# A nanobody against ribonuclease VapC36

The target was ribonuclease VapC36 from Mycobacterium tuberculosis: MIVDTSAVVALVQGERPHATLVAAALAGAHSPVMSAPTVAECLIVLTARHGPVARTIFERLRSEIGLSVSSFTAEHAAATQRAFLRYGKGRHRAALNFGDCMTYATAQLGHQPLLAVGNDFPQTDLEFRGVVGYWPGVA

The starting nanobody was: QVQLVESGGGLVRTGGSLRLSCAASGSTSSEFYVKWYRQAPGLQREWIATILDDGEASYASSVEGRFTGSRENEETVYLYLNNLEPEDTAVYYCEVYILFEFESYWGQGTQVTVSS

Predicted complex (target, then binder):
């Protein structure tokens, strides 16, 4: 299962229902994976919210959920461009940004489902497991 | 179930100091992080500090060097507020995050008022 930054942020914030639903999806999966550039994005996002201790928070979370980090190759870079052309902001209602396109490329090339929070990825052709973007104001 | 008790707020003059406390009790693990926030009237809640279970801490730039968090024991975290200014006037909240459960709990808030 490929994990997006939005899922990690939901877990760290501990807000219901997103944190609970993301945790449940992880419990049903083996080998959760995040690509190296998605880890970098995640650390920057967490640093804005928690300061420099964000690295310690992220490493403890990684250990708790068994999250591994994968390489991001030239093939992934090419797939990122294809994702932008198909689903990118200003081109499609999914409105994928730079980070989203890299996460999309990782999930597509790995033939794996994607765990994320929000409405962007559900509008793509990726397989979602534990998708949670439908909850705010409705649940 | 975790229960939070915040205390230590009050009225203080500019340049003064206060010690806020966040006490978490319940059946949960002692491995929790405390995040401090404040909310001035008419403004959004602002993150100000994160204190980890081993005492490692981070601060917002608006309070760094003036505020210091410390872990008293497995249930209690202090936030020392030094060199207070009128713009520090707010309700201060603690949030306790429990990593093993991916859940957070909020206190009721404690008022800090800084007079000129």
């Amino acid at each position: 299962m490929i994990v997006d930054t939005s899922a990690v942020v939901a877990l760290v914030q501990g807000e219901r229902p997103h944190a609970t639903l993301v945790a449940a999806a992880l419990a049903g999966a083996h080998s959760p994976v995040m690509s190296a550039p998605t880890v970098a994005e995640c650390l920057i996002v967490l640093t804005a919210r928690h300061g420099p201790v964000a690295r310690t928070i992220f490493e403890r979370l990684r250990s708790e959920i068994g999250l591994s980090v994968s390489s991001f190759t030239a093939e992934h870079a090419a797939a990122t461009q294809r994702a932008f052309l198909r689903y990118g902001k200003g081109r499609h209602r999914a409105a994928l940004n730079f980070g989203d396109c890299m996460t999309y490329a990782t999930a597509q090339l790995g033939h794996q489902p994607l765990l994320a929070v929000g409405n962007d990825f559900p509008q793509t052709d990726l397989e979602f497991r534990g998708v949670v973007g439908y909850w705010p104001g409705v649940a | 179930q975790v229960q939070l008790v915040e205390s230590g707020g009050g009225l203080v003059r500019t340049g003064g100091s206060l010690r806020l406390s966040c006490a978490a009790s319940g059946s949960t693990s002692s491995e929790f992080y405390v995040k401090w926030y404040r909310q001035a009237p008419g403004l959004q809640r602002e993150w100000i500090a994160t204190i980890l279970d081993d005492g490692e801490a981070s601060y917002a730039s608006s309070v760094e060097g003036r505020f210091t968090g410390s872990r008293e024991n497995e249930e209690t975290v202090y936030l020392y507020l030094n060199n207070l200014e009128p713009e520090d006037t707010a309700v201060y909240y603690c949030e306790v995050y429990i990593l093993f459960e991916f859940e957070s709990y909020w206190g009721q808030g404690t008022q800090v008022t800084v007079s000129s």

Residues are numbered sequentially along each chain, not by an antibody scheme. The target site included a helical stretch with His50, Val53, Thr56, Ile57, Arg60, Leu61 and Glu64, along with Leu11 to Arg16. The nanobody's CDR2 lay around Val53, while CDR3 reached from Leu61 across to Gly14 and Arg16.

Every structure and outcome here was predicted by computer, and none was tested by experiment. Each round mutated the current lead, the best design up to that point, and was compared with it.

## CDR2 around the target's Val53

Round 1 combined D53I and S58M. The binder's Asp53 had formed a salt bridge with the target's Arg60. Its Ser58 had rested against Gly51 and Val53 and hydrogen bonded to the backbone of His50 and Val53. The pair was strongly disfavored by the calculation, and no reliable binding pose emerged. Both mutations replaced polar groups with greasy ones, so either could have been responsible.

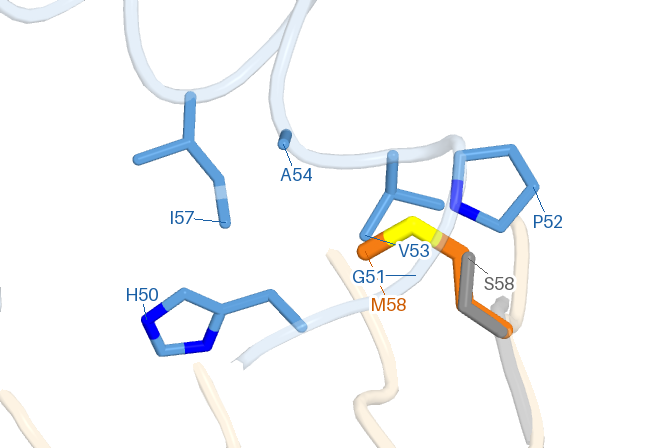
S58M overlaid on the earlier design's pose near His50, Gly51 and Val53, with the old side chain gray, the new one orange and target residues blue. Each close-up shows one of several predicted models, with close polar atoms joined by dashes; the description keeps to bonds found in a majority of the models.

Round 2 brought L52Y and E56N. The binder's Leu52 had lain against the target's Val53, Thr56 and Ile57, while Glu56 had touched Val53 and hydrogen bonded to Thr56. This variant was expected to be a weaker binder. Its placement was uncertain too. Tyrosine may have been too bulky, or asparagine too short to reach Thr56.

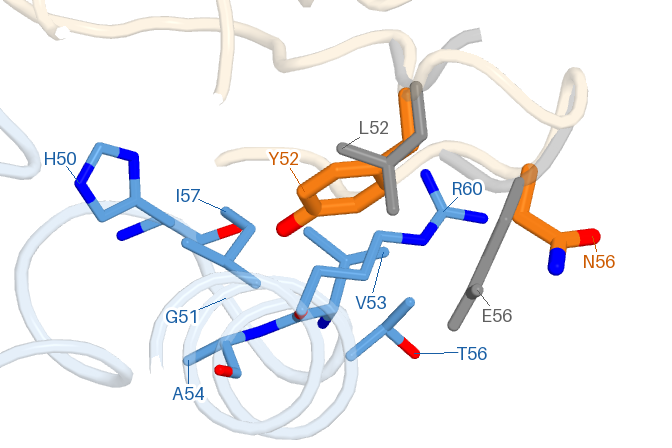
L52Y and E56N overlaid on the earlier design's pose, beside the target's Val53, Thr56 and Ile57.

## Charges facing Arg16 and Arg60

In round 3, E103R reversed a CDR3 charge that had made a salt bridge with the target's Arg16. The variant was predicted to bind far more tightly and became the current lead. Arg103 sat near Arg16 despite their like charges, and the binder's Leu99 gained contact with Glu64. CDR3 may have settled better as a whole, but the contacts did not really explain so large a gain.

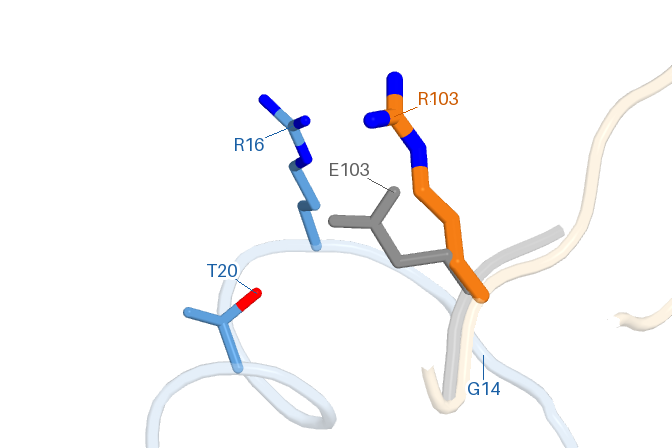
E103R with the target's Gly14, Arg16 and Thr20.

Round 4 tested D54Y, where the binder's Asp54 had paired with the target's Arg60. Predicted binding was essentially unchanged, and the current lead stayed. Tyr54 found no lasting contact, although the binder's Trp47 now touched Gly51 and its Thr50 hydrogen bonded to the backbone of His50. The salt bridge seemed dispensable, perhaps because Asp53 could also pair with Arg60.

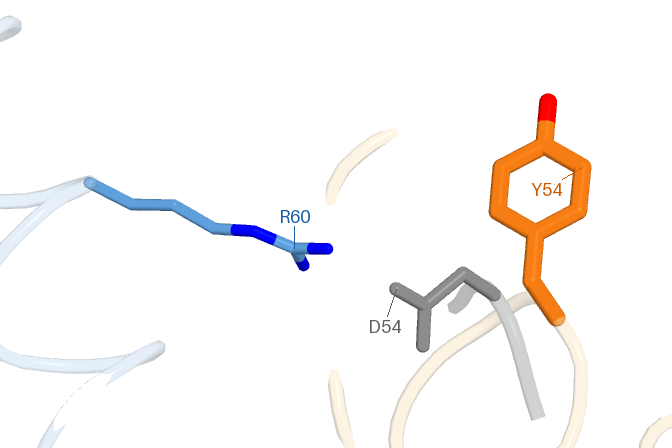
D54Y beside the target's Arg60.

## The CDR2 face and the Gly14 loop

Round 5 made a single mutation, L52S, at the leucine that covered the target's Val53, Thr56 and Ile57. It ranked far lower, and the nanobody could not be placed with confidence. A small polar serine probably left this largely nonpolar patch uncovered.

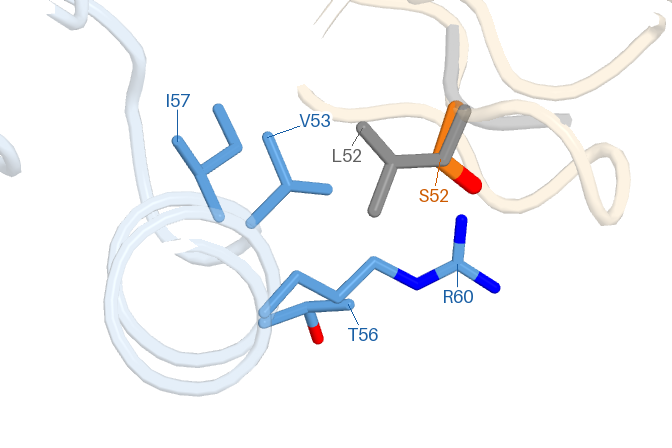
L52S facing the target's Val53, Thr56 and Ile57.

Round 6 paired L52M, at that same leucine, with S58H, at the serine that touched the target's Gly51 and hydrogen bonded to the Val53 backbone. Together they were predicted to diminish binding sharply. Again there was no dependable pose. Methionine kept the nonpolar character, so crowding by histidine was a plausible cause, though the two were not tested separately.

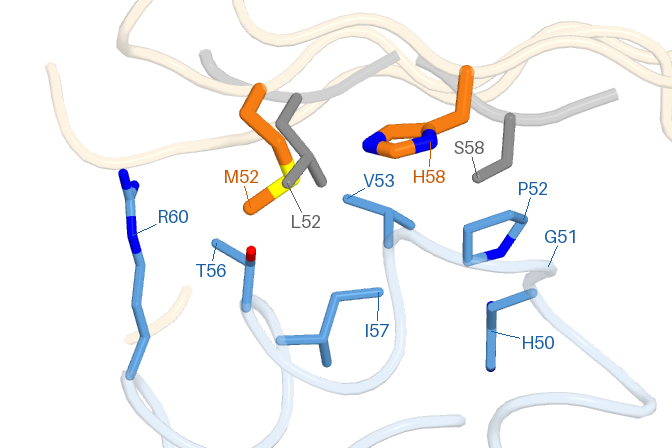
L52M and S58H with the target's Gly51, Val53, Thr56 and Ile57.

In round 7, L52Y returned to the Val53 patch, now with S104G. The binder's Ser104 had lain against the target's Gly14, hydrogen bonding to the backbone there and at Gln13. The calculation heavily disfavored the combination and left its pose unresolved. Glycine removed a hydroxyl and may have loosened CDR3, while tyrosine may have fitted poorly.

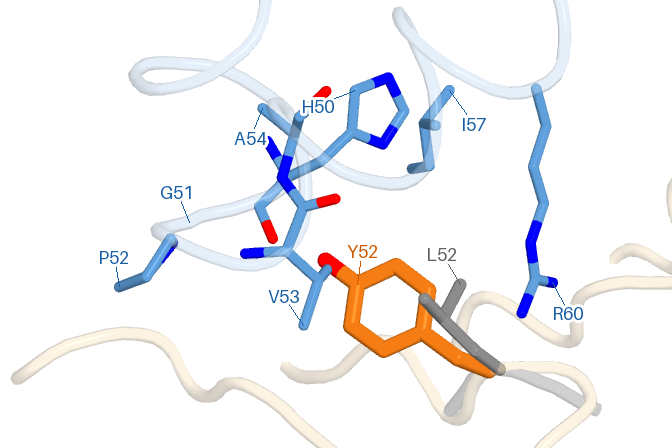
L52Y overlaid on the earlier design's pose, near the target's Val53, Ile57 and Arg60.

Round 8 was A57G, at a binder alanine that only grazed the target's Val53. The result ranked lower. Glycine grazed Val53 as well, so the contacts offered no explanation. Extra backbone freedom between Glu56 and Ser58 may have made CDR2 harder to hold in shape.

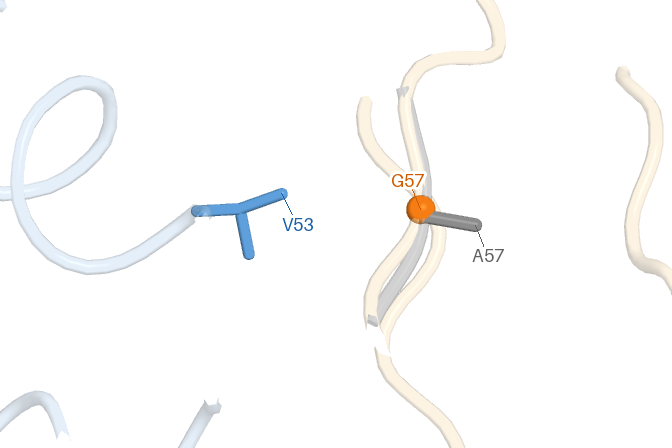
A57G next to the target's Val53.

## From CDR3 across to Gly51 and Ile57

Round 9 introduced F102K and R103G. The binder's Phe102 had nestled among the target's Leu11, Ala23, Leu61, Glu64 and Ile65, and Arg103 had been near Arg16. This design was expected to be a much weaker binder.

Lys102 made only a backbone hydrogen bond to Arg16, and Gly103 just brushed Gly14. The binder's Phe100 took up contact with Leu11 and Leu61, and Tyr97 gained a hydrogen bond to the Val12 backbone. But Leu99 left Arg60, and Ser104 lost its hydrogen bonds to Gln13 and Gly14. Removing a ring from a hydrophobic patch probably helped unseat the loop, though losing the arginine could also have mattered.

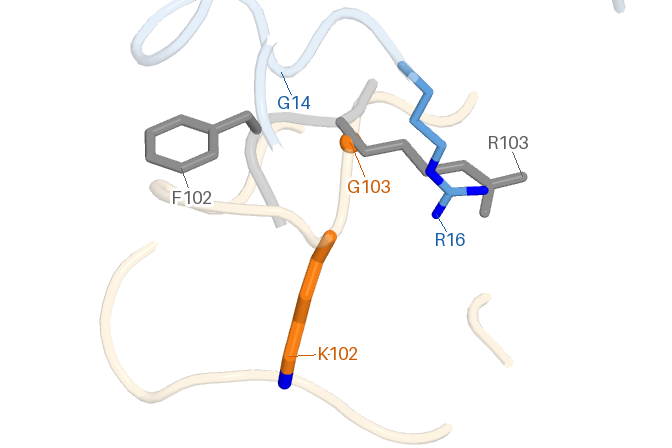
F102K and R103G near the target's Gly14 and Arg16, with the old binder overlaid on the new pose.

Round 10 tried S58R alone, replacing the serine tucked against the target's Gly51 and Val53. The variant was predicted to bind far more weakly. No trustworthy pose was found, as with methionine and histidine here. With the position now isolated, the likely reading was that a small hydrogen-bonding group fitted against the target backbone where larger side chains did not.

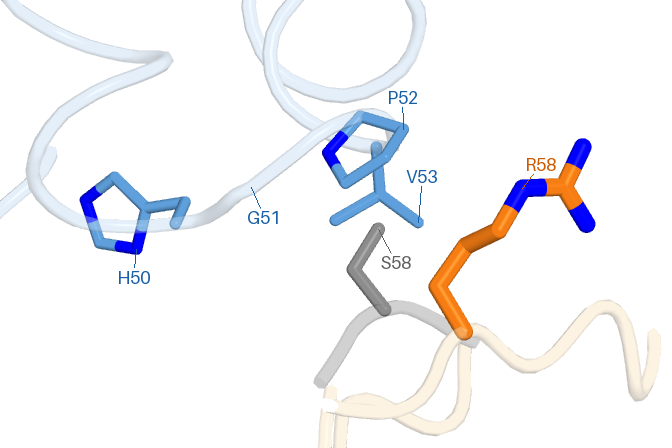
S58R beside the target's His50, Gly51, Pro52 and Val53.

Round 11 joined Y33S with D54R. Tyr33, in CDR1, had leaned on the target's Ile57 and Arg60, and Asp54 had formed a salt bridge with Arg60. The design ranked about level with the current lead and was not carried forward. Ser33 had no persistent contact, and Arg54 put a like charge near Arg60. However, the binder's Phe32 now met Ile57 and Arg60, possibly standing in for the missing ring.

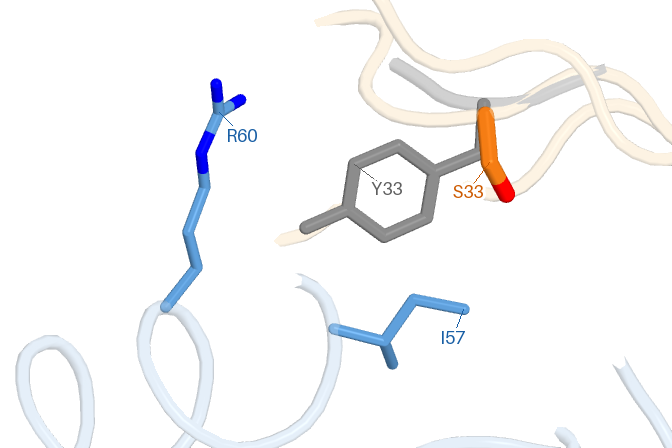
Y33S with the target's Ile57 and Arg60.

Round 12 changed that same tyrosine, lying over Ile57 and Arg60, by Y33V. This mutation was disfavored by the calculation. Val33 kept Ile57 but not Arg60, and the binder's Leu99 lost Glu64. Size alone could not explain it, since the smaller serine had been tolerated alongside D54R. The difference may have been that Phe32 did not step in here.

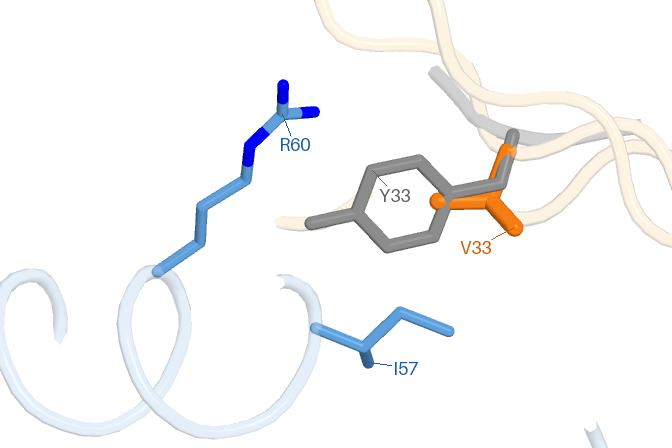
Y33V with the target's Ile57 and Arg60.

## The Arg16 edge and the stretch from His50 to Glu64

Round 13 was R103Y, at the binder arginine beside the target's Arg16. It was predicted to diminish binding. Tyr103 did lie against Arg16, but like the original salt bridge, this attractive-looking contact fared worse than arginine. The reason for that preference remained unclear.

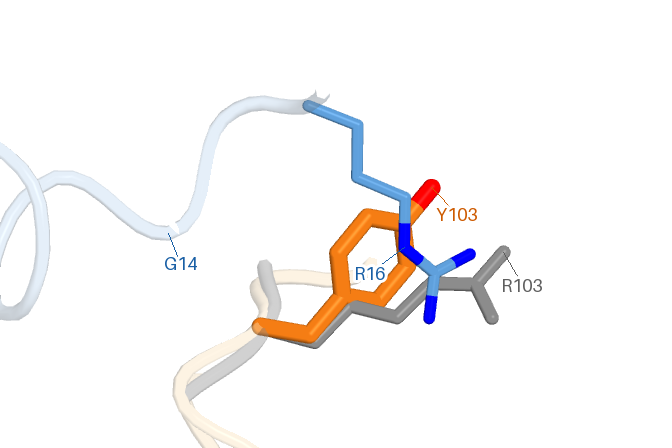
R103Y near the target's Gly14 and Arg16.

In round 14, T50I replaced a CDR2 threonine that had touched the target's Val53. The variant was expected to be a stronger binder, and it took over as the current lead. Ile50 rested against the target's His50 instead, and the binder's Lys35 gained a hydrogen bond to the Val12 backbone. Isoleucine is branched like threonine but larger and nonpolar, and probably filled the space beside the histidine ring better.

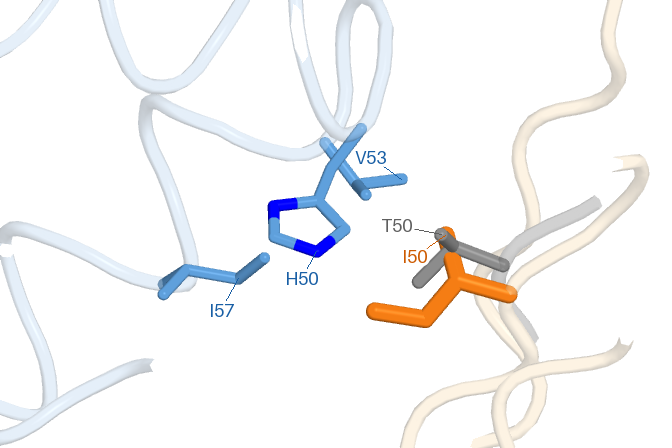
T50I among the target's His50, Val53 and Ile57.

Round 15 combined Y33W and L99F. The binder's Tyr33 had been touching the target's Ile57, and Leu99 had spanned Arg60, Leu61 and Glu64. The pair was predicted to boost binding and was kept. Trp33 and Phe99 retained those partners, while Phe102 lost Glu64 and Ile65. Broader aromatic surfaces may have covered the helix more fully, but neither mutation could be credited alone.

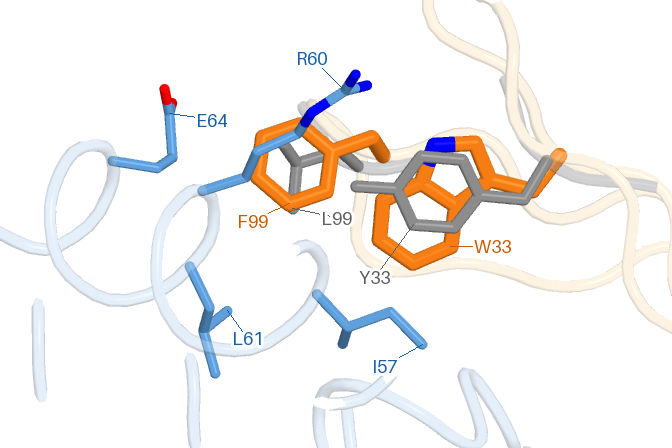
Y33W and L99F against the target's Ile57, Arg60, Leu61 and Glu64.

## What the target asked of a binder

The best design carried Y33W, T50I, L99F and E103R. It ranked far higher than the start, with a confidently predicted interface.

Its sequence was: QVQLVESGGGLVRTGGSLRLSCAASGSTSSEFWVKWYRQAPGLQREWIAIILDDGEASYASSVEGRFTGSRENEETVYLYLNNLEPEDTAVYYCEVYIFFEFRSYWGQGTQVTVSS

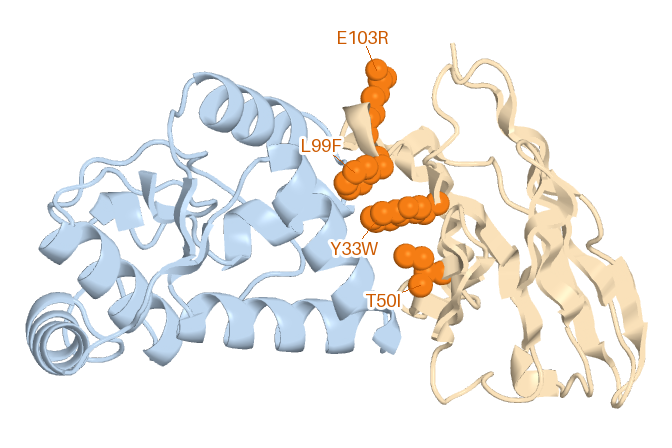
The whole final complex, with the target pale blue, the binder pale orange and side chains that differ from the start as orange spheres.

The predictions favored nonpolar cover along the target's helical face: binder Ile50 against His50, Leu52 by Thr56, and, as a pair, Trp33 on Ile57 and Phe99 across Arg60, Leu61 and Glu64. Phe102 on Leu11 and Leu61 also looked worth keeping, though it was never changed alone.

They favored small, polar Ser58 against the target backbone at His50 and Val53. The binder's Lys35, Tyr97 and Ser104 likewise hydrogen bonded to the backbone from Leu11 to Gly14, though their individual worth was not established. Charge pairing was a poor guide: arginine was preferred at binder position 103 despite the target's Arg16, and position 54 tolerated losing its salt bridge.

On the binder, the predictions argued against large side chains at 58, replacing Leu52 (most clearly with serine), glycine at 57, valine at 33, and glutamate or tyrosine at 103.